# Editing a nanobody against a Bifidobacterium exonuclease domain-containing protein

The target was an exonuclease domain-containing protein from Bifidobacterium.

Target sequence: MAARRSGDPRRLDPLSGRFTDYIVIDTETTGLSVRKGARLIEIGAVKIHNDELVDEFDQLINPFEHVPSRITGLTGIDDGMLLGKPDVREAMDEFARWCSDTAVVMAHNASFDMSFLDNAVQLAYSERDARFAHHFVDTLDLSRRLHPEKRSHKVSTLIVDYHIADMEEHRALSDARQEWMLYRAMRDEAELLGML

Starting nanobody, numbered sequentially along the chain: QVQLQESGGGLVQPGGSLRLSCAASGRTDNIYSMSWFRQAPGKEREFVATAIWSDGSTFYADSVQGRFTVSRDNAKNTVYLQMNSLKPEDTAVYYCAIIRLLDIFVGKEYWGQGTQVTVSS

Structure prediction before any mutation:
């Protein structure tokens, strides 16, 4: 019997190839868990074709609920900034069309971002089992494969280690750009080590 | 809505080959991708290979690169996994999965029941 699933059929091995066409996504949310009621409030993404940045996406999303003050302190996103912004249906329609020419997405700790994108799709299309359909590569997995000895694989640590930036900015597009640079650095390292 | 039927599993000696098939039936319009995963006893299910339907792209887990080949027959809505140079570490239940689109990049996943592959002498 196969009624329960433990894998995500969208997941790809980060070492399955040298990716040059992909979208790097970062999200901001009202909390850490969709199950506990957290909602998506910003999508930031960069689109890479032929190993070049070709487009960017940045969209604030009105969740129609109060943004906790801790989230505002971290991200700078408050209720006022979200007033008048698209709801989740409108935002996901635009984002899905923007992604439509690129099959692979990337994120750091991708199950986090994918869970919020899945929830957004489920709410927007009133379909409980619907998923954001893109295949994904998790750059956290890549980091762990390259350096299993490291004690931290957080973006905040890795961007320093790879000489990308001193800190995260905690806004979706800016962080997506840092994660893009991080992927390239790790990919190039993997290639030099003969892992690609 | 979609039924997946895996076949081709069995017992094989190390170094041998097997070819798995996964046929999709029912609502087979708008298949986005078909994938293979595997689960060994006591382990989490892990990615093996994916074929993206629209452009024919294929992706493989590092552990099977060069030994396994995924291919498809669009007319039969079937994906194949050709497994060569099999090792005892390849012993697992192999699962087929598809992602079917409901709308532009809005999809649902469907899983087969799995087929056992055992590599031992």
């Amino acid at each position: 019997m196969a009624a329960r699933r433990s894998g995500d059929p969208r997941r790809l091995d980060p070492l399955s190839g040298r990716f040059t066409d992909y979208i790097v996504i970062d999200t901001e949310t009202t909390g850490l868990s969709v199950r506990k009621g957290a909602r998506l409030i910003e999508i930031g993404a960069v689109k890479i074709h032929n190993d070049e940045l070709v487009d960017e996406f940045d969209q604030l999303i009105n969740p129609f609920e109060h943004v906790p003050s801790r989230i505002t302190g971290l991200t700078g996103i408050d209720d006022g900034m979200l007033l008048g912004k698209p709801d989740v249906r409108e935002a996901m329609d635009e984002f899905a069309r923007w992604c439509s020419d690129t099959a692979v997405v990337m994120a750091h700790n991708a199950s986090f971002d994918m869970s919020f994108l899945d929830n957004a799709v489920q709410l927007a299309y009133s379909e409980r089992d619907a998923r954001f359909a893109h295949h994904f590569v998790d750059t956290l997995d890549l980091s762990r494969r390259l350096h299993p000895e490291k004690r931290s694989h957080k973006v905040s640590t890795l961007i320093v280690d790879y000489h990308i930036a001193d800190m995260e900015e905690h806004r979706a597009l800016s962080d997506a750009r840092q994660e893009w640079m991080l992927y390239r650095a790790m990919r190039d390292e993997a290639e030099l080590l003969g892992m690609l | 809505q979609v039924q997946l039927q895996e076949s081709g599993g069995g017992l094989v000696q190390p170094g041998g080959s097997l070819r798995l098939s996964c046929a999709a039936s029912g609502r087979t319009d708008n298949i986005y991708s078909m994938s293979w995963f595997r689960q060994a006893p006591g382990k989490e299910r892990e990615f093996v290979a994916t074929a993206i339907w629209s452009d024919g792209s294929t992706f493989y887990a590092d552990s099977v690169q060069g030994r396994f080949t995924v291919s498809r027959d669009n007319a039969k809505n079937t994906v194949y996994l050709q497994m060569n140079s099999l090792k005892p570490e390849d012993t697992a239940v192999y699962y087929c999965a598809i992602i079917r689109l409901l709308d532009i990049f809005v999809g649902k996943e469907y899983w087969g029941q799995g087929t056992q592959v055992t590599v031992s002498s």

All structures and binding changes here came from a model's predictions, and none was measured.

## Round 1: p.Ala97Thr/p.Gly107Gln

Both edits lay in the binder's CDR3, where Ala97 grazed target Pro9 and Gly107 made a backbone hydrogen bond with target Arg131. Benchmarked against the starting design, the variant ranked far lower for predicted binding. The model could not place it reliably. Either larger side chain may have crowded the interface.

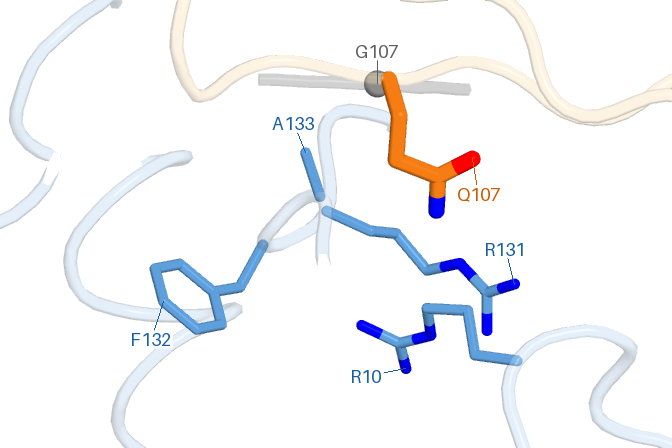
The p.Gly107Gln edit near target Arg131 and Ala133, with the old side chain gray, the new one orange and target residues blue. Only one of the repeated predictions is pictured each time, with dashes for its possible hydrogen bonds; a bond that most other predictions lack is treated as absent in the text.

## Round 2: p.Ser33Tyr

Binder Ser33, in CDR1, lay against target His135 and hydrogen-bonded to it. Modelled against the target, p.Ser33Tyr showed a loss in affinity. Its pose was uncertain, but a long aromatic side chain probably could not put its hydroxyl where serine's had been.

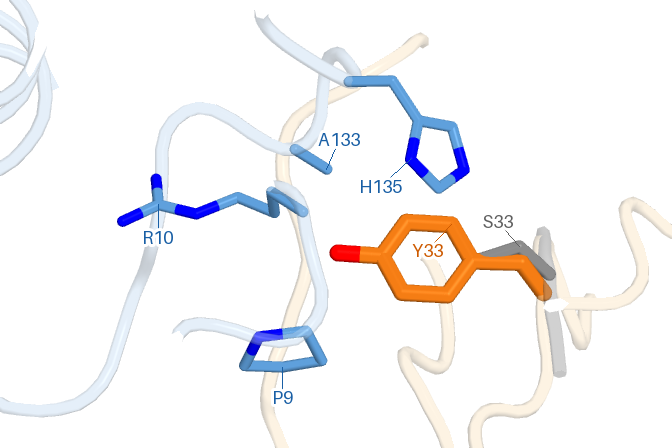
The p.Ser33Tyr edit near target Pro9, Arg10 and His135.

## Round 3: p.Ser33Gly

This edit removed the binder side chain that met target His135. With p.Ser33Gly introduced, predicted affinity fell sharply. No dependable complex emerged. Glycine presumably gave up the serine's contact and may also have loosened the loop.

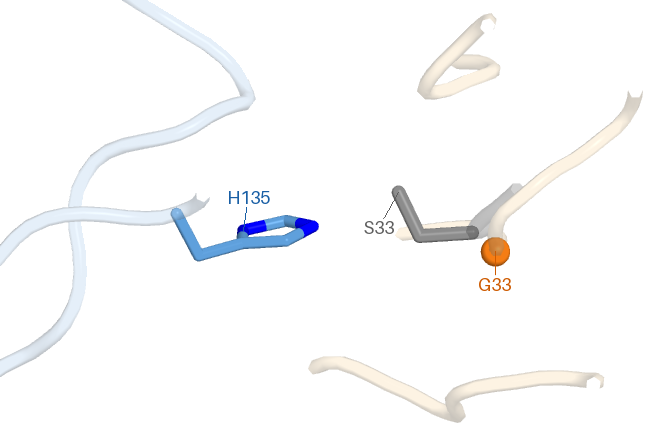
The p.Ser33Gly variant laid onto the earlier design's pose, beside target His135.

## Round 4: p.Leu101Ala

Leu101, in the binder's CDR3, only brushed target Ala133. Compared with the current lead, still the starting design, p.Leu101Ala ranked lower for predicted binding.

The alanine made no lasting target contact, and its neighbors shifted. Binder Ile104 and Phe105 both left target Ser100, and Phe105 traded its packing on target Ala133 for Met92, Ala96 and Val121. The leucine may therefore have helped to shape the loop.

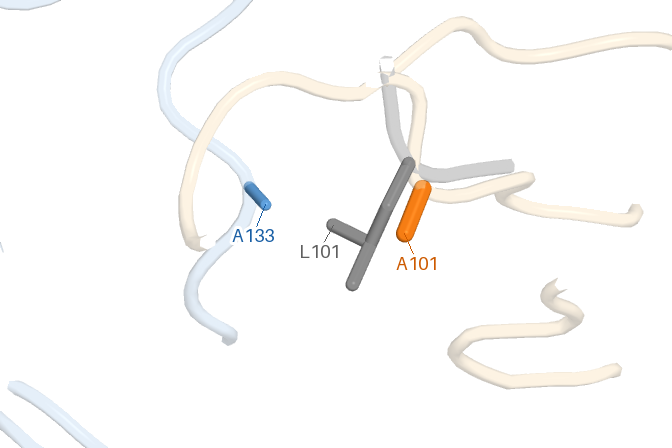
The p.Leu101Ala edit beside target Ala133.

## Round 5: p.Val106Leu

Binder Val106, also in CDR3, rested on the target's helical residues Val121 and Tyr125. For p.Val106Leu, the prediction was a large loss in affinity. The model found no convincing placement. Leucine is also hydrophobic but reaches farther, so this patch may have required valine's compact shape.

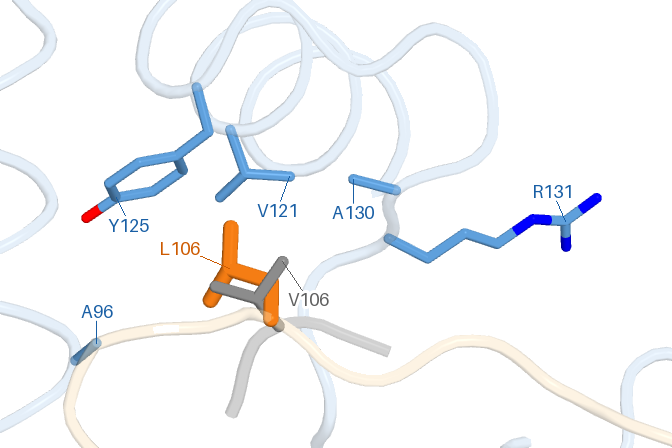
The p.Val106Leu edit near target Val121 and Tyr125.

## Round 6: p.Leu101Asp

This edit put a negative charge in place of the binder leucine that skimmed target Ala133. With p.Leu101Asp in place, modelled affinity dropped steeply. The binding geometry was unresolved. As with alanine, the loop may have missed the leucine's support, with charge perhaps adding a further cost.

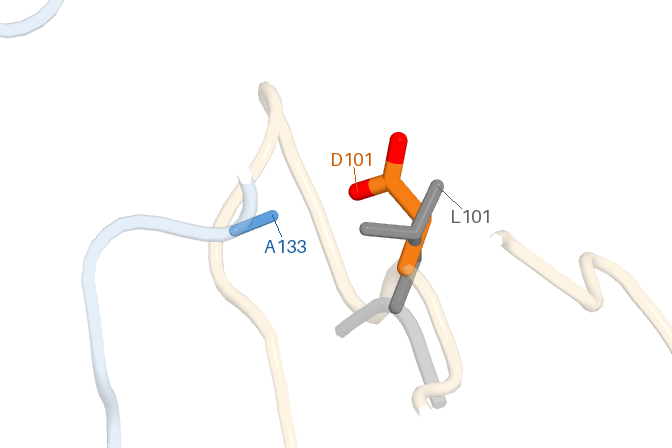
The p.Leu101Asp edit beside target Ala133.

## Round 7: p.Ser33Thr/p.Leu101Met

Two conservative edits replaced the binder's Ser33, bonded to target His135, and Leu101, at the edge of target Ala133. Set against the current lead, the pair ranked far lower for predicted binding. With no trustworthy pose and two simultaneous edits, this round could not assign the loss to either.

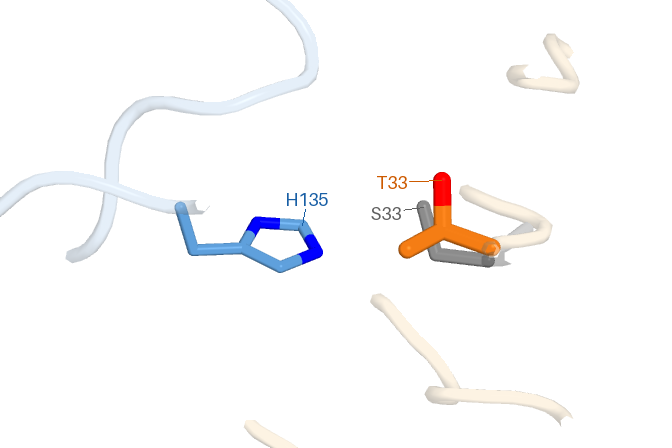
The p.Ser33Thr edit beside target His135.

## Round 8: p.Ser33Tyr/p.Ser35Gly

In the binder's CDR1, Ser33 bonded to target His135, while Ser35 lightly touched target Pro9 and His135. The double variant showed a large loss in computed affinity and no well-defined pose. Any room opened by glycine apparently failed to rescue the tyrosine.

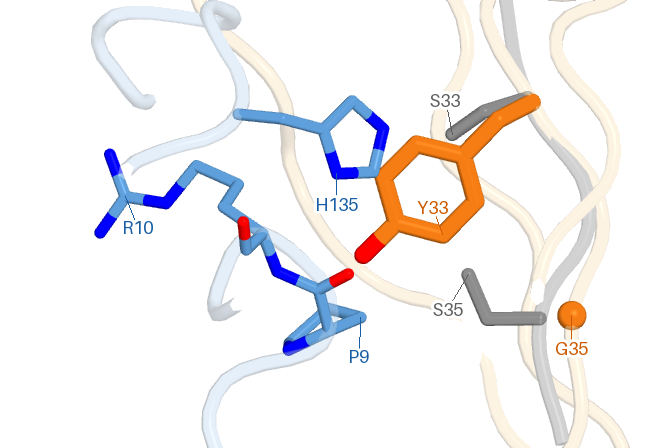
The p.Ser33Tyr/p.Ser35Gly variant laid onto the earlier design's pose, near target Pro9, Arg10 and His135.

## Round 9: p.Thr50Trp

Binder Thr50, in CDR2, was another small residue nestled against target His135. With p.Thr50Trp introduced, predicted affinity fell heavily. The model could not settle on a complex, plausibly because the indole ring was too large for the space between the histidine and the target's N-terminal loop.

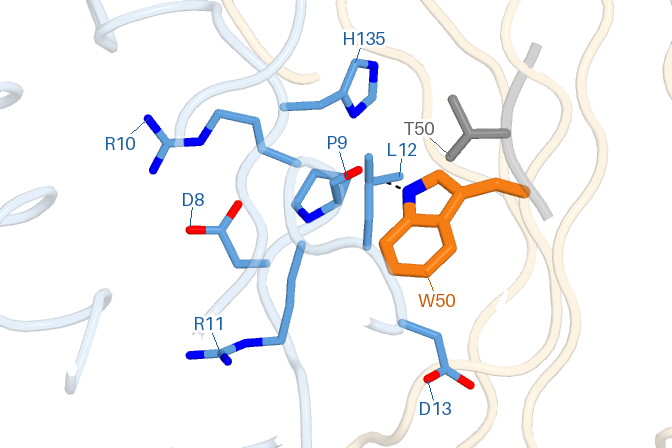
The p.Thr50Trp edit near target Asp8 through Asp13 and His135.

## Round 10: p.Ser33Thr

Here threonine alone replaced the binder serine bonded to target His135. Benchmarked against the current lead, p.Ser33Thr ranked far lower for predicted binding. Its placement was unreliable, and this edit alone could have accounted for round 7.

Threonine keeps a hydroxyl, yet it fared worse than the much larger tyrosine. Size alone was thus no explanation, and the site seemed to depend on serine's particular geometry.

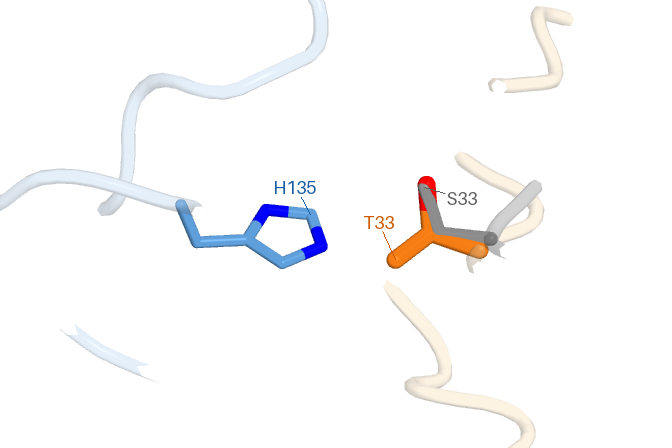
The p.Ser33Thr edit with target His135.

## Round 11: p.Tyr32Phe

Binder Tyr32, in CDR1, hydrogen-bonded to the backbone of target Ala103 and leaned on target His135. Modelled against the target, p.Tyr32Phe showed a gain in affinity and became the current lead.

Phe32 lost the hydrogen bond but packed against target Ala103, Ala133, His134 and His135. Binder Ile52 and Phe59 reached target Ala103 and Val104, respectively, and binder Lys108 moved its salt bridge from target Glu127 to Asp129. Shedding the hydroxyl probably let the ring settle into a largely nonpolar spot.

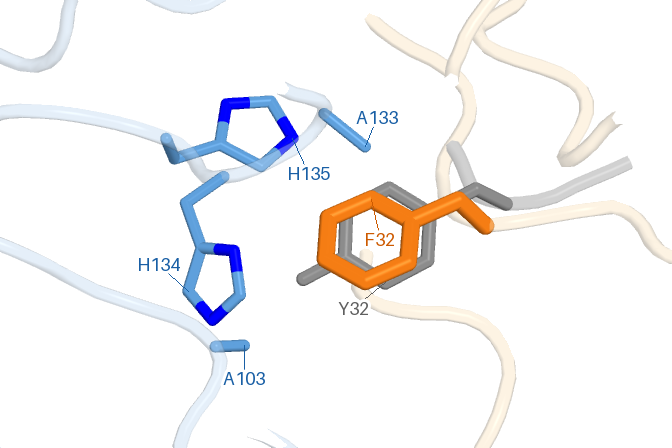
The p.Tyr32Phe edit among target Ala103, Ala133, His134 and His135.

## Round 12: p.Glu109Leu

Glu109, in the binder's CDR3, formed a salt bridge with target Arg131 and touched target Pro9, but also sat near the negatively charged target Asp8. With p.Glu109Leu introduced, predicted affinity rose greatly, and the current lead now carried both Phe32 and Leu109.

The leucine packed on target Pro9, Arg10 and Arg131. Nearby, binder Arg45 gained a hydrogen bond to the backbone of target Ser6, although binder Phe32 slipped off target Ala133 and Ile52 off Ala103. Relief from charge repulsion, together with packing on the proline and the arginines' aliphatic stems, likely outweighed the lost salt bridge.

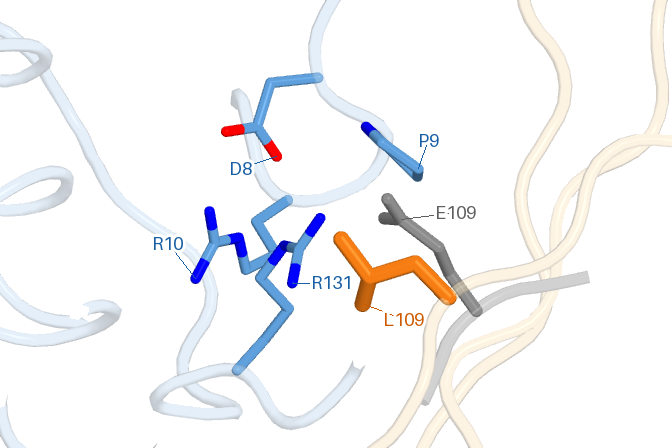
The p.Glu109Leu edit among target Asp8, Pro9, Arg10 and Arg131.

## Round 13: p.Phe105Gly/p.Gly107Ala

In CDR3, binder Phe105 packed on target Cys99, Ser100 and His134. Its backbone hydrogen-bonded to that of target Ala133, as binder Gly107 did to target Arg131. Compared with the current lead, the pair ranked higher for predicted binding, and both edits were carried forward.

Both backbone bonds survived. Gly105 gave up the ring's contacts, while Ala107 added packing on target Ala133 and binder Ile52 regained target Ala103. The methyl may have filled a small gap, or the loop may have seated better without the ring, but neither edit was tried alone.

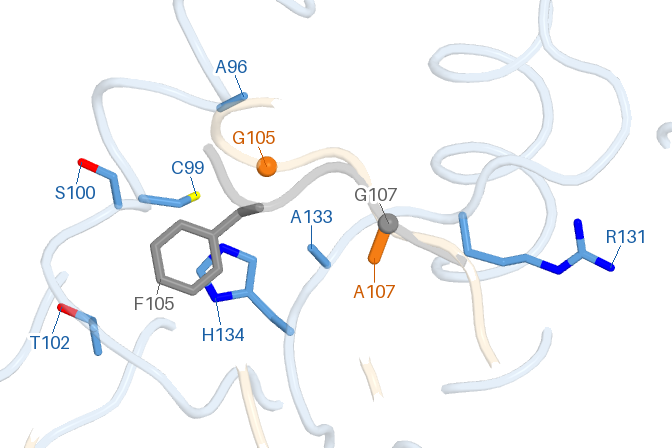
The p.Phe105Gly/p.Gly107Ala edits near target Cys99, Ser100, Arg131, Ala133 and His134.

## Round 14: p.Phe32Tyr/p.Ser33Asp

Binder Phe32 lay against target Ala103 and Ala133 through His135, and Ser33 still bonded to target His135. For this pair, the model predicted a large loss in affinity.

Asp33 kept the hydrogen bond, but Tyr32 only grazed the target. Binder Thr50 also lost target His135, and Phe59 lost target Val104. Restoring the hydroxyl probably undid the benefit of round 11, and the new charge may have hurt too, though their shares could not be separated.

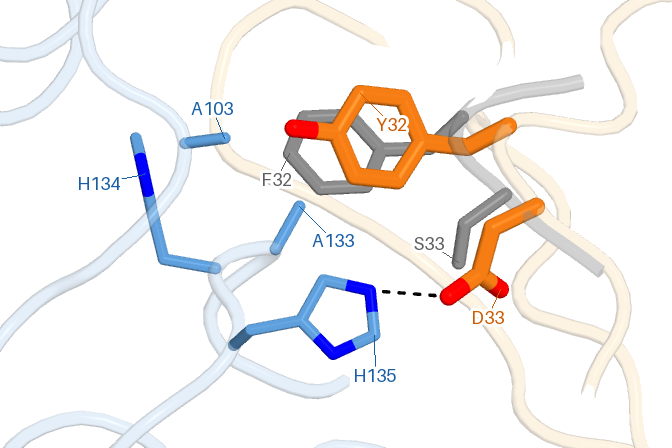
The p.Phe32Tyr/p.Ser33Asp edits near target Ala103, Ala133, His134 and His135.

## Round 15: p.Ala107Val

Binder Ala107 held its backbone bond to target Arg131 and touched target Ala133. With p.Ala107Val introduced, modelled affinity fell sharply.

Valine kept both interactions and added packing on target Arg131. Binder Asp62 even gained a salt bridge to target Arg145, while binder Ile99 lost target His135. These contacts did not explain the drop, though a branched side chain may have strained the close backbone pairing.

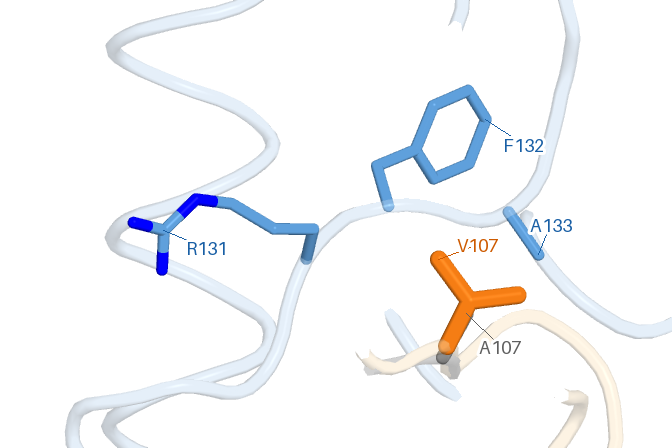
The p.Ala107Val edit near target Arg131, Phe132 and Ala133.

## The final design

The best design came from round 13 and carried p.Tyr32Phe/p.Phe105Gly/p.Gly107Ala/p.Glu109Leu. It ranked far above the start for predicted binding, with a confidently modelled interface.

Final sequence: QVQLQESGGGLVQPGGSLRLSCAASGRTDNIFSMSWFRQAPGKEREFVATAIWSDGSTFYADSVQGRFTVSRDNAKNTVYLQMNSLKPEDTAVYYCAIIRLLDIGVAKLYWGQGTQVTVSS

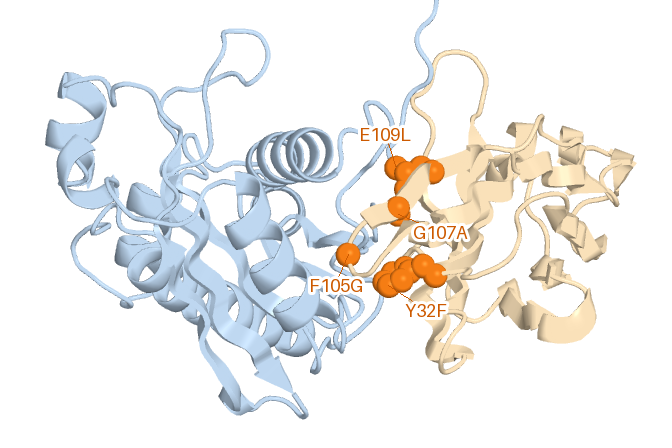
The final complex, with the target pale blue, the binder pale orange and the side chains that differ from the start as orange spheres.

## What this target wants from a binder

Around target His135, the predictions favored a plain aromatic ring at binder position 32, serine at 33 and the small threonine at 50. Every variant that replaced Ser33 lost ground, as did tryptophan at 50.

Along target Arg131 to Ala133, they favored backbone hydrogen bonds from binder positions 105 and 107, best supplied by glycine and alanine as a pair. Side chains larger than alanine at 107 appeared only in poorer designs. Binder Val106 suited target Val121 and Tyr125 better than leucine did, and Leu101 was worth keeping despite its slight contact.

At the target's N-terminal loop, which binder Phe37, Phe47, Phe59 and Trp111 helped to cover, the predictions favored hydrophobic leucine at binder position 109. An acid there, close to target Asp8, was best avoided even though it offered a salt bridge.